The target is a DUF309 domain-containing protein from Bacteroidota: MEKHYQLSDSEFQNKFRECTLDPALFSHEAHLRLTWIHLRKYGLEKACKNLCDQIQQFDRVHGKGDKFNMTVTIAAVNAVNHFIQKSRSTNFSEFLIEFPRLKHSFKKLISYHYSIDIFNSEKARIKYIEPDLLAFN

The starting design is a 93-residue minibinder: MTIEEYKEKYKDAKVLNVQYEDTYDAVFVILKNKNGKILYVSTGPEGYEDFLNKIVIGAEYEEEDEIKTLYLILSNGFKIGIVLQYEDDEDEW

Backbone model:
Amino acid sequence: MEKHYQLSDSEFQNKFRECTLDPALFSHEAHLRLTWIHLRKYGLEKACKNLCDQIQQFDRVHGKGDKFNMTVTIAAVNAVNHFIQKSRSTNFSEFLIEFPRLKHSFKKLISYHYSIDIFNSEKARIKYIEPDLLAFN
Amino acid sequence: MTIEEYKEKYKDAKVLNVQYEDTYDAVFVILKNKNGKILYVSTGPEGYEDFLNKIVIGAEYEEEDEIKTLYLILSNGFKIGIVLQYEDDEDEW
């Protein structure tokens, strides 16, 4: 079990917002957790804004400020939102058990929406590119 | 991971669960390898109704137009296609 689960959802999101979360804890699963929290609390539009703003700031504080990918981030928020709408889960760990492809086939999941490799596109990193294959719903 | 390492990863794995997702017209497969580790793959829908409980008895590698695909051959002759560029875990967001 990843160490970020030692924090409550409130503690986790507050530490991330304040950039005091240990960056070693901000794994792929932790990204999904943060996304799930914001979607459940604020809805899709605010979650997209918050994830983009906060991940950028976190990278500026703990990294070089050049890792943030706007298209992947917004695509990920939309993908998690899709599964939240189908979910019966009441907490994130149950949610991830219900939809393990978010953790274990994430890149493939995103590839259903884009004909290009948005993970390795400088244009996609800098500016949001709308999906050219399956739309988000 | 090398092609031979991928082949070894799935060798003798048993299909435990098969989930069709209508939104993507795709199938999510859960397998258990010979060491008891749970494995996950996403594949196309062809033949998926016959995947459950089958054993991976072989694998075939294909590369076409820079797309690297590993086909897991099941004990009933059906195949699970895995595009390898999507199989490695990444924290790119």
């Amino acid at each position: 079990m990843e160490k970020h689960y030692q924090l409550s959802d409130s503690e986790f999101q507050n530490k991330f917002r304040e950039c005091t979360l240990d960056p070693a804890l901000f794994s792929h699963e932790a990204h999904l957790r943060l996304t799930w929290i914001h979607l459940r609390k604020y809805g899709l539009e605010k979650a997209c804004k918050n994830l983009c703003d906060q991940i950028q700031q976190f990278d500026r504080v703990h990294g070089k400020g050049d890792k943030f990918n706007m298209t992947v981030t917004i695509a990920a928020v939309n993908a998690v939102n899709h599964f939240i709408q189908k979910s019966r889960s009441t907490n994130f760990s149950e949610f991830l058990i219900e939809f393990p492809r978010l953790k274990h086939s994430f890149k493939k999941l995103i590839s259903y929406h884009y004909s290009i490799d948005i993970f390795n596109s400088e244009k996609a990193r800098i500016k949001y590119i709308e999906p050219d294959l399956l739309a988000f719903n | 991971m090398t092609i031979e390492e991928y082949k070894e990863k799935y060798k003798d794995a048993k299909v435990l669960n098969v989930q069709y997702e209508d939104t993507y017209d795709a199938v999510f497969v859960i397998l258990k390898n010979k060491n008891g580790k749970i494995l996950y793959v996403s594949t196309g829908p062809e033949g998926y109704e016959d995947f459950l409980n089958k054993i991976v008895i072989g694998a075939e590698y294909e590369e076409e137009d820079e797309i690297k695909t590993l086909y897991l051959i099941l004990s009933n002759g059906f195949k699970i296609g895995i595009v390898l560029q999507y199989e490695d875990d990444e924290d790119e967001w």

The site is a mostly helical surface. Binder Y24 sits on a loop among target F83, L109, Y112 and their neighbors, while the binder's strands cross a basic stretch that includes target R101 and K108. At the binder's C terminus, W93 tucks in among target H31, L32, T73 and A76.

All structures and binding changes here are computed predictions, and none has been checked by experiment. Each design mutates the template, meaning the best binder so far.

The first design is D91T/E92K, in the binder's tail, where D91 touches target S27 and hydrogen-bonds to the H28 backbone, and E92 rests on target F119. Predicted affinity increases, and this becomes the template. T91 lies against target H28 and F106, while K92 only grazes the surface. A less acidic tail may settle better here, though the two mutations cannot be separated.

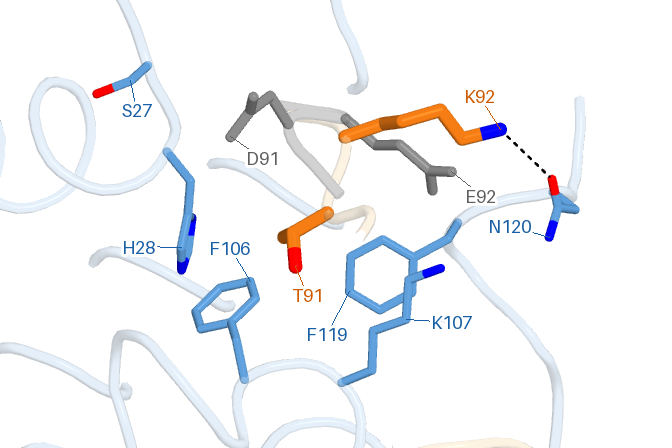
D91T/E92K near target H28, F106 and F119, with old side chains gray, new ones orange and target residues blue. These views use one predicted model apiece and draw its polar contacts as dashes; the description keeps to bonds found in a majority of the models.

Y24G/F28A removes two aromatic rings. Y24 touches target H82, F83, L109, Y112, H113 and L134, and F28, on the second strand, meets target R101, S105 and L109. The predicted loss is large. No reliable bound structure emerges, probably because glycine and alanine cover so little of the surface that the rings buried.

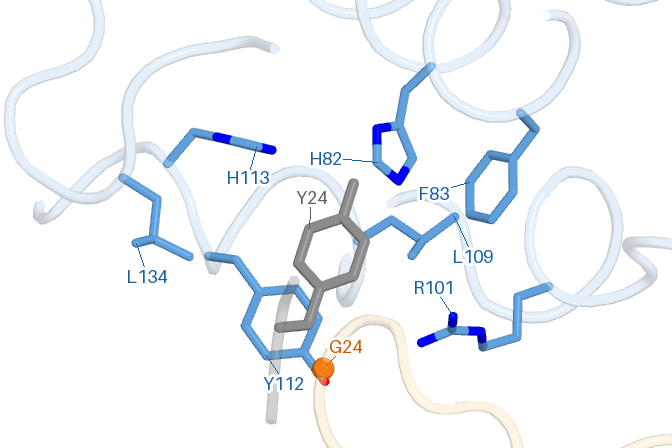
Y24G among target F83, L109, Y112 and H113.

E21F/Y40R/Y86F changes three separate spots. On the strands, E21 forms salt bridges with target K86 and R101, and Y40 touches target P100 and H104. Binder Y86, on the second helix, lies along target K107, K108 and S111. Predicted affinity decreases sharply, and the binder cannot be placed with confidence. Removing an acid and adding an arginine plausibly suits this basic surface poorly.

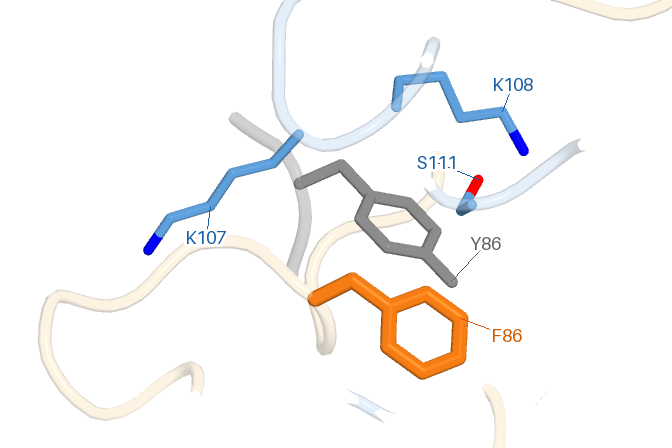
Y86F, laid onto the template's pose, beside target K107, K108 and S111.

In F28E/Y86L, an acid replaces the ring facing target R101, S105 and L109, and leucine replaces the tyrosine along target K107, K108 and S111. The result is a large predicted loss. E28 forms a salt bridge with target R101 but gives up the other contacts, and L86 has no steady partner. The new charge pair apparently cannot pay for the lost packing.

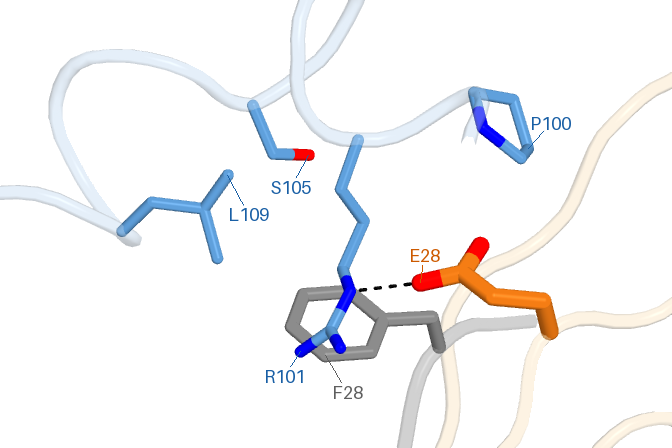
F28E with target P100, R101, S105 and L109.

Y24I/T91I/K92F alters Y24, in its broad patch around target Y112, along with the tail, where T91 touches target H28 and F106 and K92 makes little contact. Predicted affinity decreases steeply. I91 adds target K107 and F92 finds target K67, but I24 keeps only target Y112 and L134. A short, branched side chain seems unable to span the patch as tyrosine does.

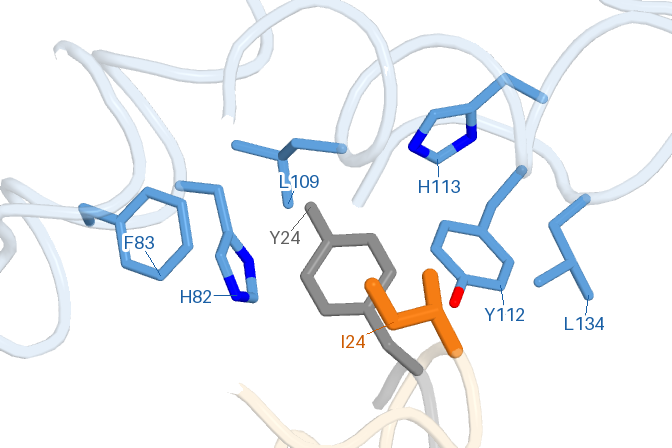
Y24I among target F83, Y112, H113 and L134.

Y24W/W93H swaps rings at both Y24 and the terminal tryptophan, which sits in the pocket formed by target H28, H31, L32, V72, T73 and A76. A large predicted loss follows, with no dependable pose. Aromatic character alone is evidently insufficient: tryptophan may be too bulky at 24, histidine too small and polar at 93, or both.

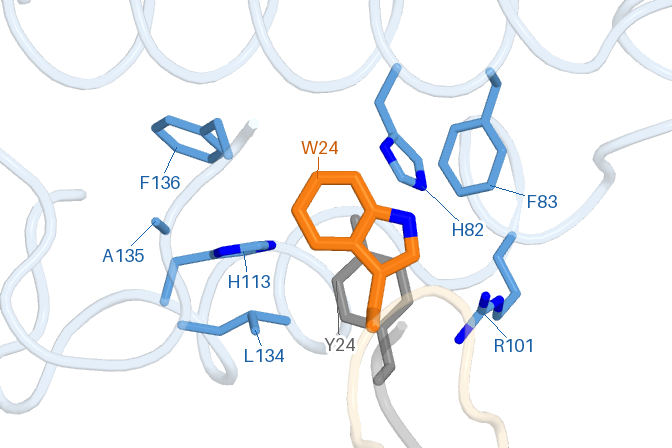
Y24W near target H82, F83, H113 and L134.

E21V/D22L makes two neighboring acids hydrophobic. E21 touches target F83 and pairs with target K86 and R101, while D22 just brushes that same lysine. Predicted affinity decreases greatly, and the bound arrangement is uncertain. The likeliest cost is the salt bridges, which valine cannot make.

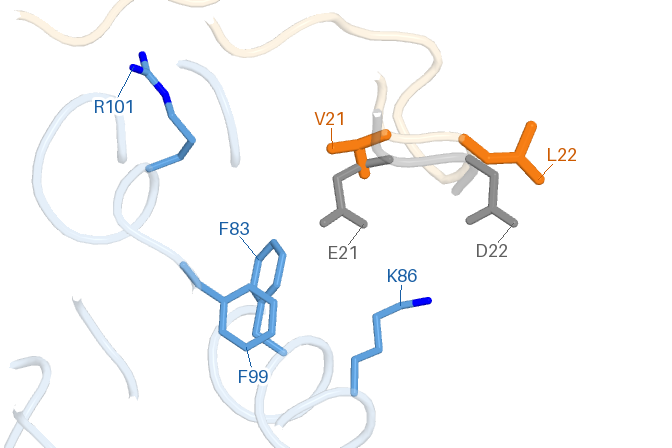
E21V/D22L beside target F83, K86 and R101.

I30F/Y86L enlarges a strand residue that hardly reaches target P100 and again replaces the tyrosine on target K107, K108 and S111. The predicted loss is large, and no convincing complex forms. Both designs containing L86 fare badly, which suggests that the tyrosine matters, although the larger F30 could also disturb the binder's own packing.

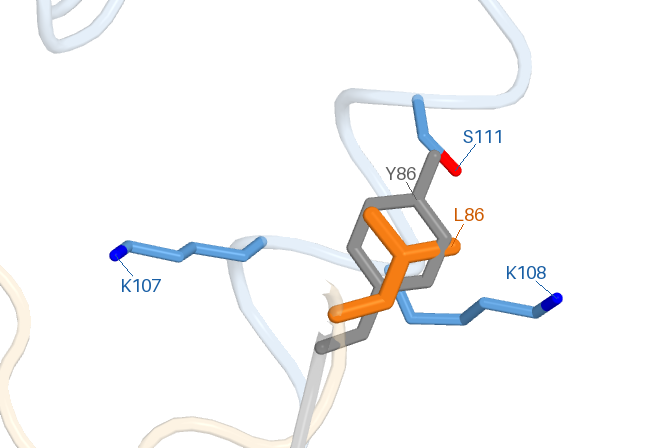
Y86L beside target K107, K108 and S111.

T23G/V41Y changes a loop threonine resting on target H82 and a strand valine that skims target S105. Predicted affinity decreases. G23 makes only glancing contacts, and Y41 engages the target no more than valine does. Glycine may also loosen the loop that presents binder Y24.

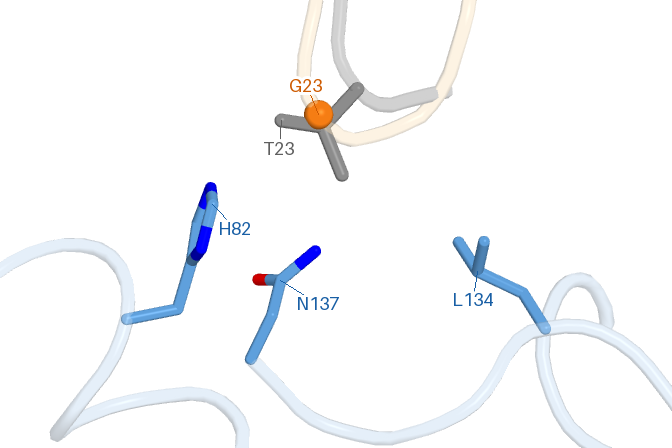
T23G near target H82, L134 and N137.

Y24D/Y86T/E90Y replaces the tyrosines lying against target Y112 and K108, respectively, plus a tail residue with a backbone hydrogen bond to target K107. This brings a large predicted loss. There is no trustworthy pose to inspect, but two rings are gone, and burying an aspartate's charge in the largely nonpolar patch around position 24 is probably costly.

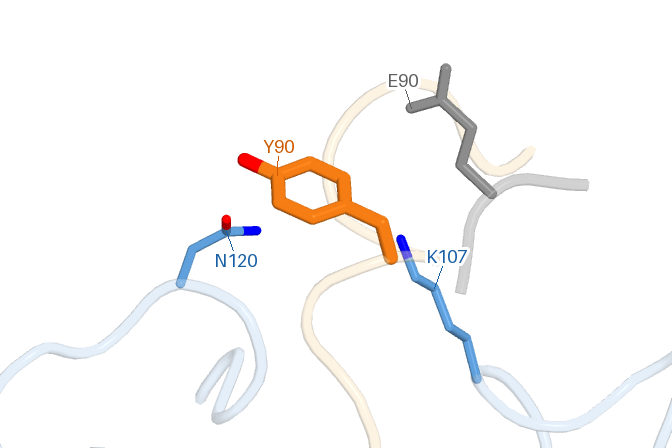
E90Y, laid onto the template's pose, near target K107 and N120.

S42D/D89E/T91D adds an acid on the third strand, lengthens one in the tail and restores the original D91. S42 only grazes target S105 and K108, D89 has no steady contact, and T91 touches target H28 and F106. Predicted affinity increases, and all three mutations enter the template. D42 forms a salt bridge with target R101, hydrogen-bonds to target Y112 and lies against target K108. E89 pairs with target K107, while D91 keeps target H28. Acids that reach the target's basic side chains are the likely benefit.

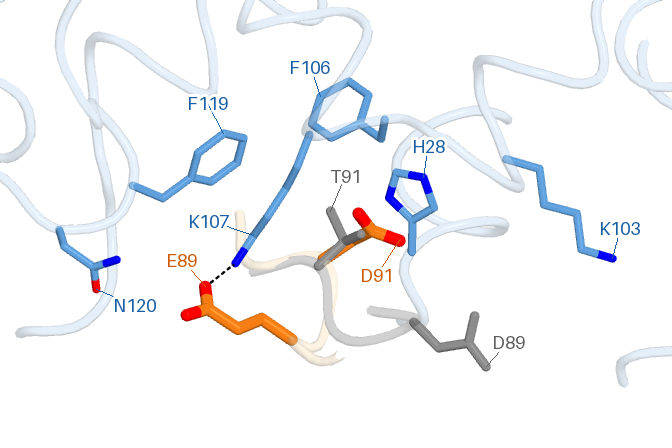
T91D and D89E near target H28, F106 and K107.

D42S/K54S takes away the aspartate that links target R101 and Y112, and changes a fourth-strand lysine with no steady target contact. Predicted affinity decreases sharply. S42 manages only a hydrogen bond to target S105. This points to D42 as an important part of the previous gain, though an indirect effect of K54S remains possible.

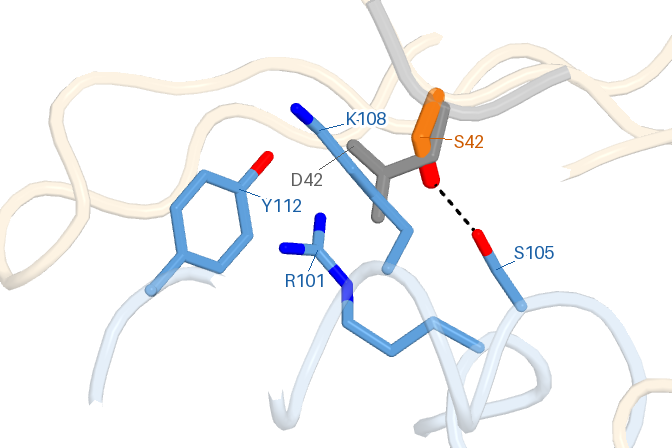
D42S with target R101, S105, K108 and Y112.

Y24A/T43S/K92E trims Y24, which now also hydrogen-bonds to target H113, and changes two residues at the fringe: T43 near target Y112, and K92 near target F119. The outcome is a large predicted loss. E92 picks up target F106 and K107, but A24 reaches only target Y112, so the missing ring is again the main suspect.

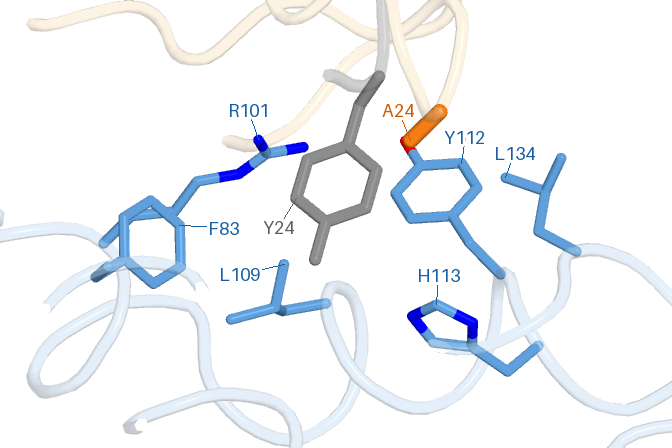
Y24A among target F83, L109, Y112 and H113.

Y24G/W93F removes the same tyrosine and shrinks the ring in the terminal pocket, where W93 hydrogen-bonds to target H28. Predicted affinity decreases. G24 scarcely meets the target, but F93 stays in the pocket, against target H31, L32, I55, T73, A76 and F106. The loss is milder than in the other Y24 designs, hinting that phenylalanine is acceptable at 93, although it is not tested alone.

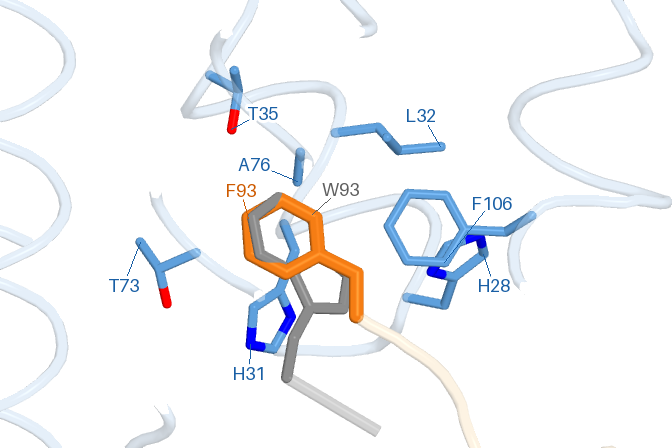
W93F among target H31, L32, T73, A76 and F106.

F28M/D65N puts a flexible side chain where phenylalanine meets target P100, R101 and S105, and neutralizes a loop acid with no steady target contact. There is a predicted gain, and the pair joins the template. M28 keeps target P100 and R101, while N65 stays off the interface. Binder Y24 now reaches target R101, binder Y40 reaches target P100, and binder D42 hydrogen-bonds to target S105. Methionine may let its neighbors settle closer while preserving nonpolar contact, but D65N could contribute too.

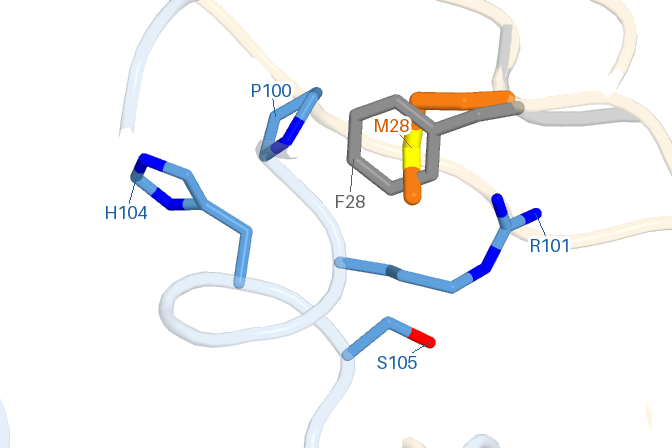
F28M with target P100, R101, H104 and S105.

Y24V/W93Y changes the tyrosine spanning the patch from target F83 to L134 and the tryptophan seated by target L32, I55 and V72. Predicted affinity decreases greatly. V24 touches only target Y112. Y93 stays in the pocket and hydrogen-bonds to target T35, but no longer meets target I55 or V72. That bond apparently cannot offset thinner packing at both sites.

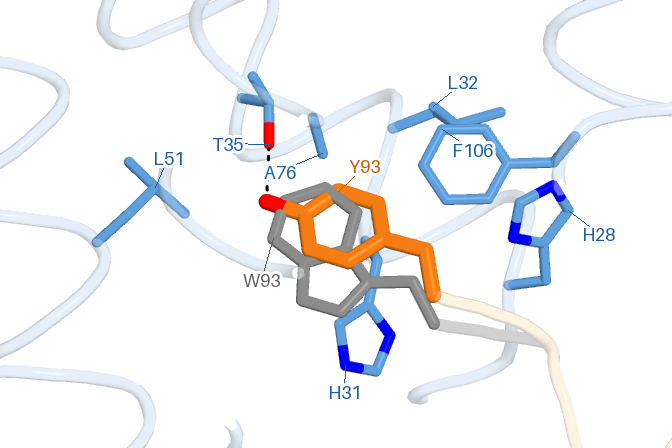
W93Y among target H31, L32, T35 and F106.

Q85Y/D91Y introduces two tyrosines. Q85, on the second helix, has no steady contact, while D91 forms a salt bridge with target K107 and touches target F119. Predicted affinity is essentially unchanged, and the template stays. Y85 hydrogen-bonds to target K107 and D117, and Y91 lies against target H28, F106 and F119. These additions may simply balance the loss of the salt bridge and of binder W93's contact with target F106.

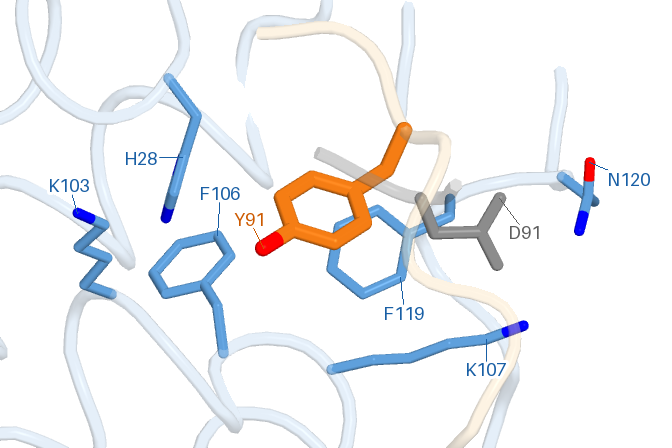
D91Y near target H28, F106, K107 and F119.

The best design overall carries F28M/S42D/D65N/D89E/E92K, with a confidently modelled interface and a large predicted gain over the start: MTIEEYKEKYKDAKVLNVQYEDTYDAVMVILKNKNGKILYVDTGPEGYEDFLNKIVIGAEYEEENEIKTLYLILSNGFKIGIVLQYEDEEDKW

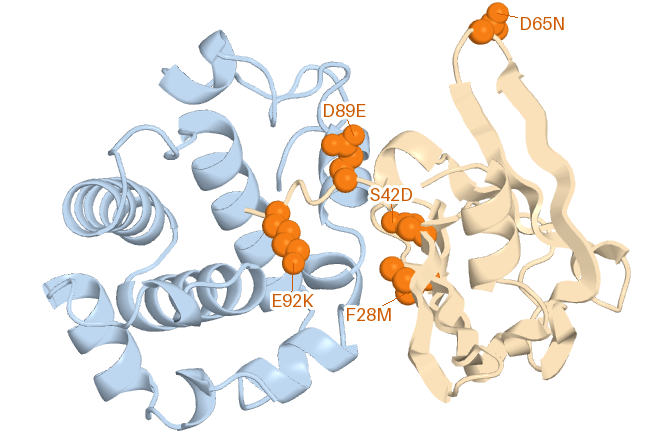
The final complex, with the target pale blue, the binder pale orange and side chains that differ from the start as orange spheres.

For this target, the predictions favor aromatic anchors supported by well-placed acids. Binder position 24 wants tyrosine, to span target F83, L109, Y112 and L134 and hydrogen-bond to H113. Every design replacing it loses predicted affinity, though always alongside other mutations. Position 93 suits a large hydrophobic ring in the pocket by target L32 and A76, with tryptophan the best supported. Binder Y86 is best kept along target K107 and K108, and position 28 suits a sizable nonpolar side chain such as methionine.

The favored acids are binder E21 and D22 facing target K86, binder D42 facing target R101 and Y112, and binder E89 facing target K107. Position 91 is more forgiving, appearing as aspartate, threonine or tyrosine in designs that hold or improve predicted affinity. The predictions argue against shrinking the anchors, removing the acids at 21 and 42, or trading broad packing for an isolated salt bridge or hydrogen bond.